# Nanobody variants against an archaeal ArsR family regulator

The target was an ArsR family transcriptional regulator from Archaea, or possibly one domain of it. Its site was a mostly helical patch with adjoining loops, where small and hydrophobic residues lay beside charged ones.

Target sequence: MQRKKYHPDAYLERKRNVIRGLKARTKILEVMGRANALTIKEVSGLAVLSYSTSRHHLRLLEDEQIVKRKGKRPYKWKITGKGQKRLNQLS

Starting nanobody (VHH): EVQLVESGGGLVQPGRSLTLSCAASGFTFAANMMGWYRQAPGKQRELVAAIFRTITGYADSVKGRFTISRDNAKNSIYLQMNSLRPEDTALYYCAAILRGTDIRYWGQGTQVTVSS

This is the structural model for those sequences.
Amino acid sequence: MQRKKYHPDAYLERKRNVIRGLKARTKILEVMGRANALTIKEVSGLAVLSYSTSRHHLRLLEDEQIVKRKGKRPYKWKITGKGQKRLNQLS
Amino acid sequence: EVQLVESGGGLVQPGRSLTLSCAASGFTFAANMMGWYRQAPGKQRELVAAIFRTITGYADSVKGRFTISRDNAKNSIYLQMNSLRPEDTALYYCAAILRGTDIRYWGQGTQVTVSS
Repeated sequence: MQRKKYHPDAYLERKRNVIRGLKARTKILEVMGRANALTIKEVSGLAVLSYSTSRHHLRLLEDEQIVKRKGKRPYKWKITGKGQKRLNQLS
Repeated sequence: EVQLVESGGGLVQPGRSLTLSCAASGFTFAANMMGWYRQAPGKQRELVAAIFRTITGYADSVKGRFTISRDNAKNSIYLQMNSLRPEDTALYYCAAILRGTDIRYWGQGTQVTVSS
């Protein structure tokens, strides 16, 4: 049985979903699903993506309320209830 | 003062293994993300592996061959490098990212050369 290729929450409702973006958002969401809250540099390191790519996709996910930022700089990012429900259903 | 000291580099034949070590001091080790970067001559430094608590991440080029681990009691991280290839030849750096300041610190590097 083939593994699921992309995270369901990596598909944005209001944006065109190209393979490069789906791969990046999948890596980000998988990392964030294993952690409570992460800075962009931590997401970038653990997902092994550039800082700018990580920032870009975190903002896209935030615009669709899948993730949110918290606190003061450096902001920490976490999966919302919307994103957490989808991640738990994949487990 | 933050200090990172890499060791374990050397000259090895393709297909062999090496373990790199990085000893850290001068900060709260367990609370921060650590990583291994590498830089081949004439190329930009690239992230190879990272670890935060028990969460790990790897560059696609090394996934399945390299394993990062940490020992909080020894304030150390390790990089187990298996099935080494000539393209893995590089200066390998230990790095720490301190959470509160988002400052990245580097060690001096340890050379890994994979050649017949």

Residues are numbered sequentially along each chain, not by an antibody scheme. All structures were predicted, and differences in binding were calculated from them rather than measured. Each design was compared with the parent sequence, meaning the best one up to that point.

Design 1. T56I/D102S changed the binder's CDR2 and CDR3. T56 had grazed target R34 and L46, while D102 had held target K41 through packing, a salt bridge and a backbone hydrogen bond. The calculation strongly disfavored the pair. No reliable pose emerged, and neither change could be singled out.

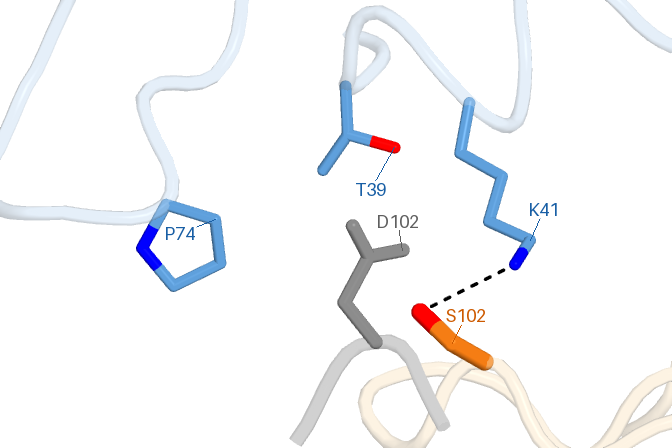
D102S is shown with target T39, K41 and P74, with the old side chain gray, the new one orange and target residues blue. Each close-up shows one of several predicted models, with close polar atoms joined by dashes; only those that persist from model to model count as bonds in the text.

Design 2. R99Y replaced a CDR3 arginine that had packed against target E42, formed a salt bridge with it and hydrogen-bonded to the backbone of target A37. This design was predicted to bind far worse and could not be placed with confidence. Tyrosine probably could not replace a positive group that served two partners at once.

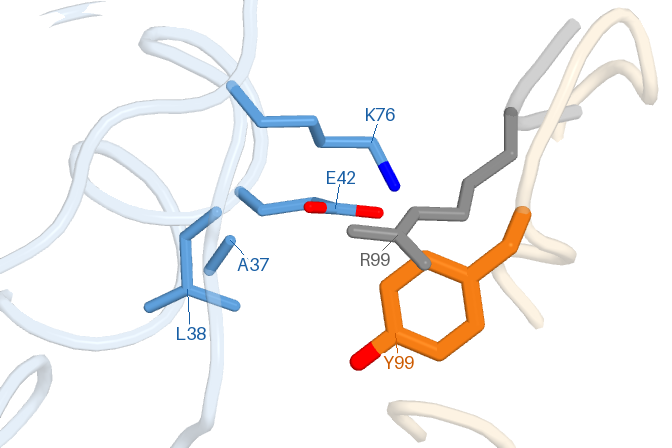
R99Y is shown with target A37, L38, E42 and K76.

Design 3. F52S removed a CDR2 ring that had rested on target L38 and L46. By the score it was far inferior. The binding geometry became uncertain, likely because a small polar serine could not cover the two leucines.

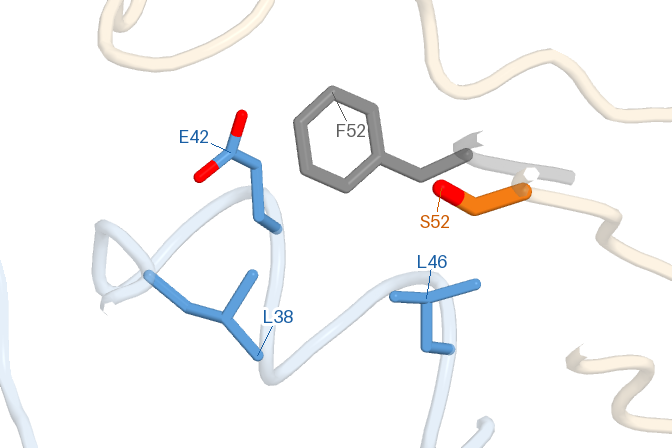
F52S is shown with target L38, E42 and L46.

Design 4. R104T changed a CDR3 arginine that had only brushed target K41. The calculation favored it, and it became the parent sequence. T104 formed a hydrogen bond to K41, so the gain plausibly came from trading a positive charge near the lysine for a hydroxyl partner.

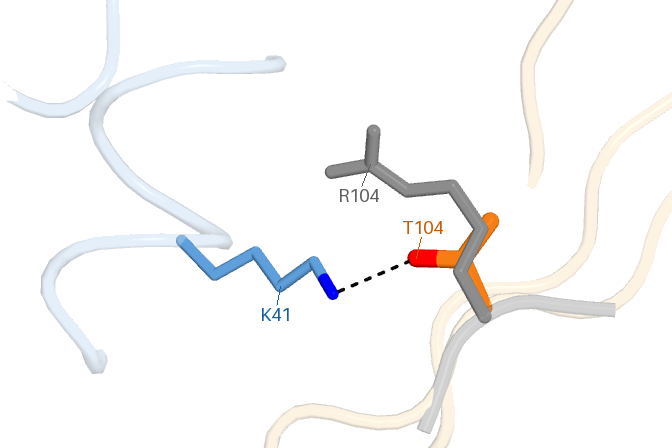
R104T is shown with target K41.

Design 5. G57K added a long, charged side chain in CDR2, where glycine had made marginal contact with target L46 and V48. Predicted binding was much worse, with no dependable pose. Lysine may have crowded this hydrophobic spot, or the binder's backbone may have needed glycine's flexibility.

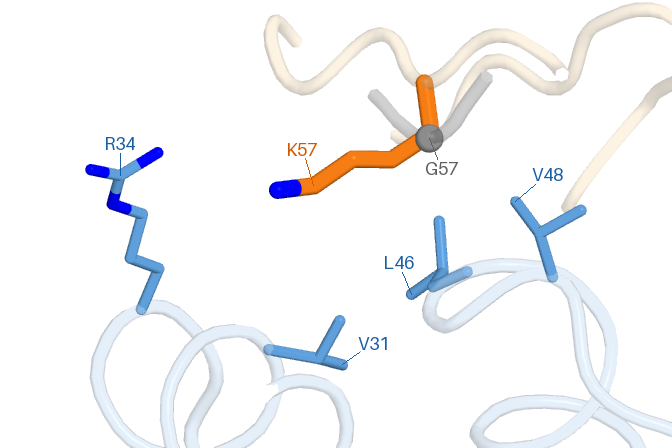
G57K is shown with target V31, R34, L46 and V48.

Design 6. I103D replaced a CDR3 isoleucine lying just within reach of target K41. The design was superior by the score and was carried forward. D103 itself still hardly met K41, but binder D102 picked up packing against that lysine. Binder R99 lost a close like-charge approach to target K76, and framework D60 lost its salt bridge to target K27. The benefit seemed indirect, perhaps from the loop settling differently with a polar residue at this position.

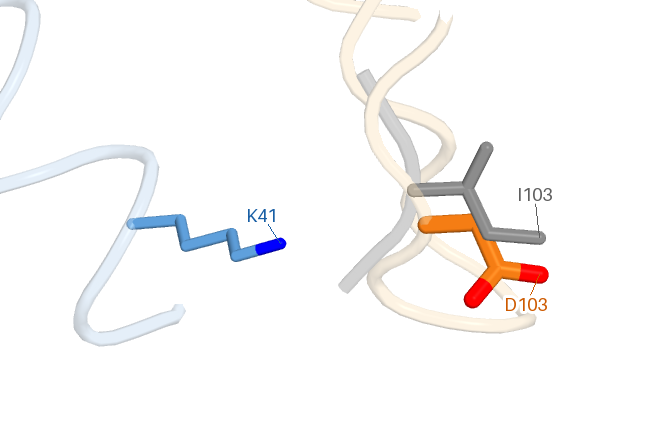
I103D is shown with target K41.

Design 7. R99L altered the CDR3 arginine, which by now packed against target K76 as well as keeping its links to target A37 and E42. The change was heavily disfavored by the calculation and gave no trustworthy pose. Leucine's side chain could supply neither the salt bridge nor the hydrogen bond, which probably explained the loss.

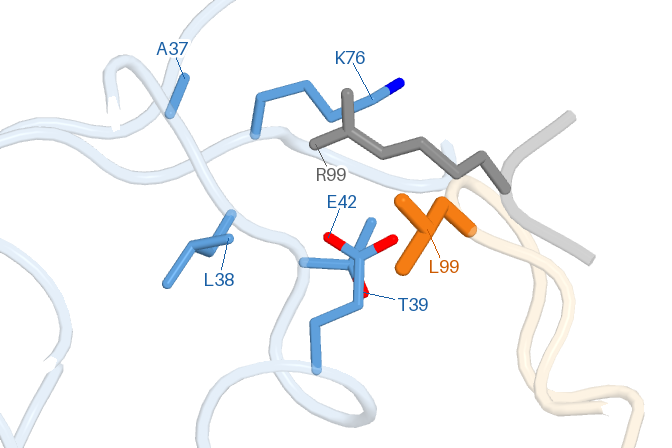
R99L, laid onto the parent's pose, is shown with target A37, L38, T39, E42 and K76.

Design 8. I97V/G100E changed CDR3 residues of which I97 had packed against target K41 and G100 had skimmed target P74. The pair was predicted to bind better, and both changes entered the parent sequence. V97 kept the packing, and E100 remained at the fringe of P74. The contacts did not explain the gain or reveal which change produced it.

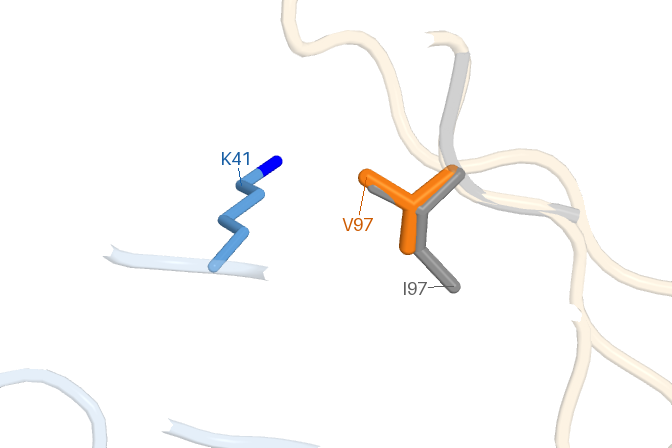
I97V is shown with target K41.

Design 9. D103P put proline in CDR3, where aspartate had lightly touched target K41. The result was far inferior by the score. P103 had no stable target contact, and binder R99 lost its hold on target A37 and E42. New hydrogen bonds from binder E100 to target T39 and K41 did not compensate, nor did the return of the salt bridge from binder D60 to target K27. Proline's rigid backbone likely reshaped the loop and displaced the arginine.

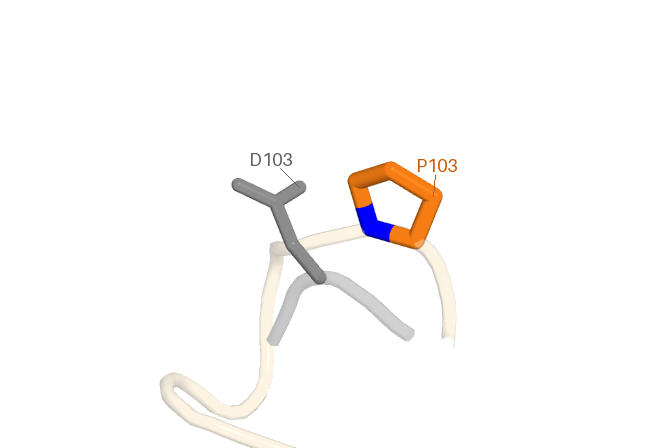
D103P is shown with the old binder laid onto the new pose and no target residue near enough to draw.

Design 10. G57M replaced the CDR2 glycine that had grazed target L46 and V48. The calculation disfavored it by a wide margin. M57 did pack against L46, but binder R99 came away from target K76. Since both lysine and methionine fared badly here, bulk or backbone strain was a likelier cause than charge.

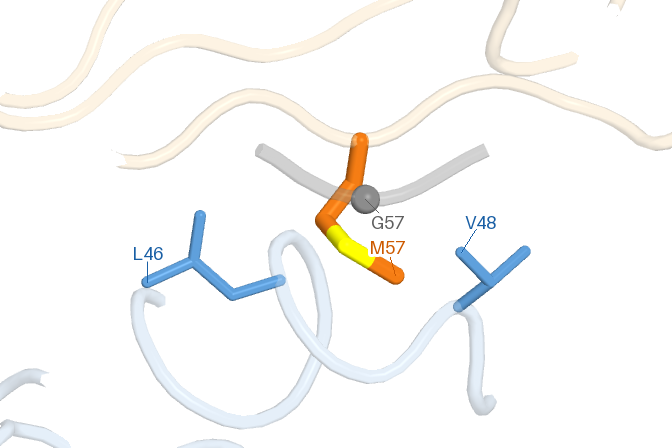
G57M is shown with target L46 and V48.

Design 11. F52I/Y58W changed CDR2, where F52 had covered target L38 and L46 and Y58 had brushed target V48. This design was predicted to bind worse. I52 packed against target E42 and L46 but no longer L38, while W58 remained peripheral. Binder M33 also lost its packing with L46, and binder R99 its packing with E42. Isoleucine may have filled the ring's space poorly, although its effect was not separated from that of Y58W.

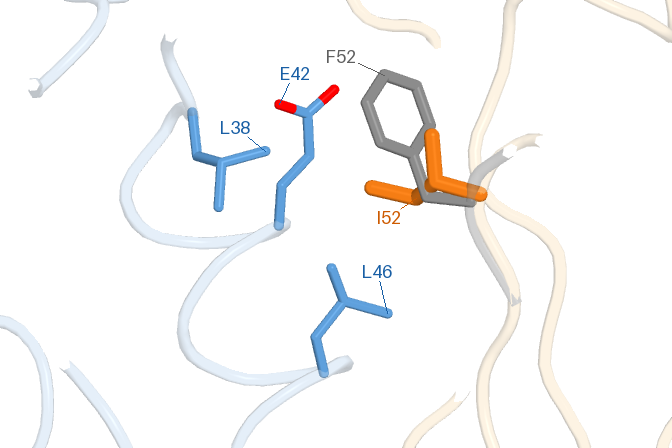
F52I is shown with target L38, E42 and L46.

Design 12. M33N/A50V changed binder residues facing the target helix. M33 in CDR1 had lain across target E42, G45 and L46, and A50 in CDR2 had sat against G45. The score placed the design far below the parent sequence, and its pose was unresolved. Asparagine may have given up hydrophobic contact, or valine may have obstructed the close approach that the target glycine allowed.

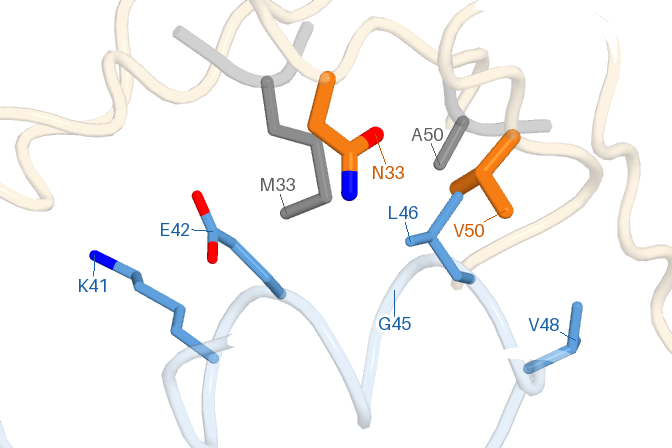
M33N/A50V is shown with target K41, E42, G45, L46 and V48.

Design 13. R99I substituted a branched hydrophobic residue for the CDR3 arginine that had engaged target A37, E42 and K76. It was predicted to bind much worse. I99 made only glancing contact with target E42, P74 and K76. Together with the tyrosine and leucine designs, this suggested a need for arginine's reach, charge and hydrogen bonding.

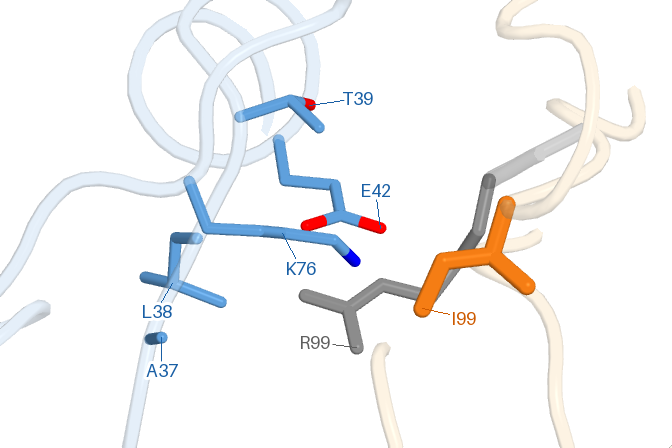
R99I is shown with target A37, L38, T39, E42 and K76.

Design 14. M33W/A50Y introduced aromatic rings where binder M33 had spanned target E42, G45 and L46 and binder A50 had met G45. The calculation strongly disfavored the pair and found no convincing pose. The rings were probably too large to fit together against the helix, though neither was tested alone.

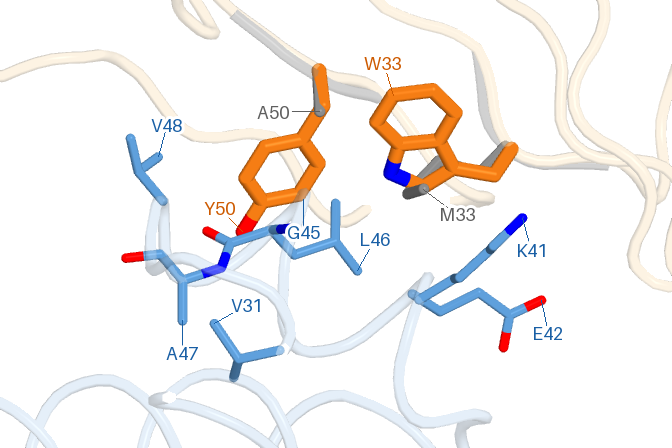
M33W/A50Y, laid onto the parent's pose, is shown with target residues including E42, G45, L46 and V48.

Design 15. D102S was made alone, at a CDR3 residue that had packed against target K41 and P74 and formed a backbone hydrogen bond to K41. Predicted binding was about the same, and the parent sequence was retained. S102 lost the K41 packing but kept the P74 contact and the hydrogen bond, which needed no particular side chain. This pointed toward T56I as the problem in design 1, but only tentatively, because D102 had then made a salt bridge absent from this parent.

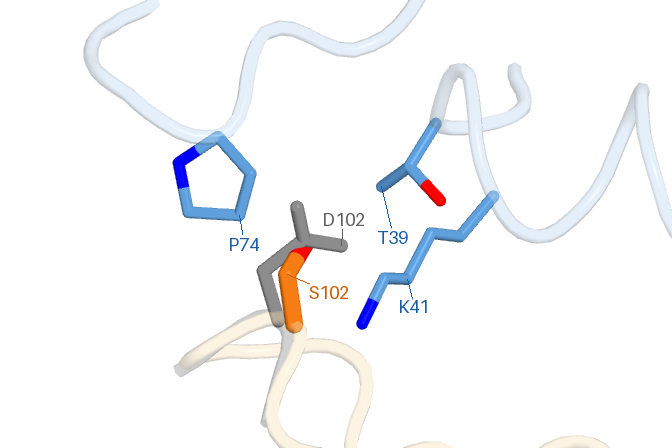
D102S is shown with target T39, K41 and P74.

Design 16. D103K reversed the charge of a CDR3 residue that had scarcely contacted target K41. The calculation showed no clear preference, so aspartate stayed. K103 was just as peripheral, which suggested that attraction to K41 had not driven the gain from I103D.

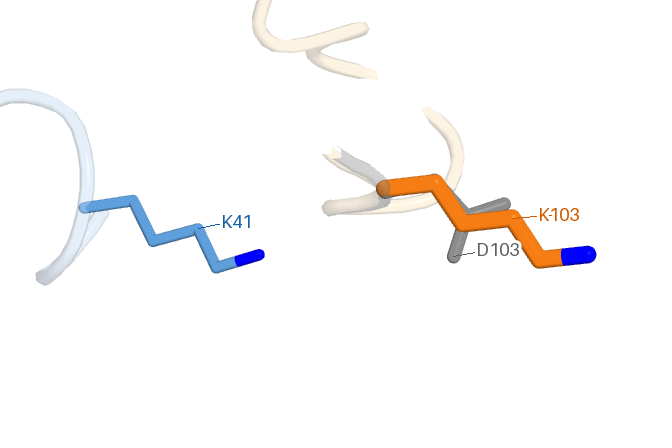
D103K is shown with target K41.

The best sequence overall was design 8, which carried I97V/G100E/I103D/R104T. It was predicted to bind far better than the start, and its interface was modelled with confidence.

Final nanobody: EVQLVESGGGLVQPGRSLTLSCAASGFTFAANMMGWYRQAPGKQRELVAAIFRTITGYADSVKGRFTISRDNAKNSIYLQMNSLRPEDTALYYCAAVLRETDDTYWGQGTQVTVSS

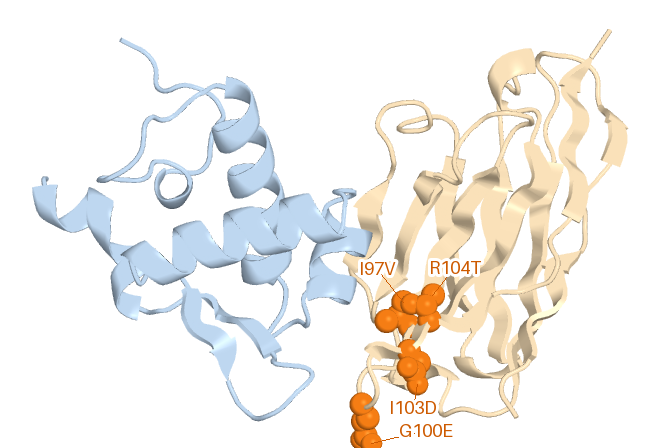
The final complex is shown with the target pale blue, the binder pale orange and side chains that differ from the start as orange spheres.

Against this target, the predictions favored a close hydrophobic fit around target G45 and L46. Binder M33 and the small A50 lay against the helix, and the aromatic F52 covered target L38 and L46. They were flanked by two binder residues that were never varied, framework L47 on target G45 and V48, and I55 on target R34, A35 and L46.

In CDR3, the predictions favored arginine at 99 to engage target E42 and the A37 backbone. Target K41 was best met by aliphatic packing from binder position 97, a backbone hydrogen bond from 102 and a small hydrogen-bonding residue at 104. Binder position 102 tolerated serine, and 103 accepted either charge. The binder changes to avoid were uncharged replacements for R99, serine at 52, long side chains at 57, proline at 103, and paired changes at 33 and 50 that altered their size or polarity.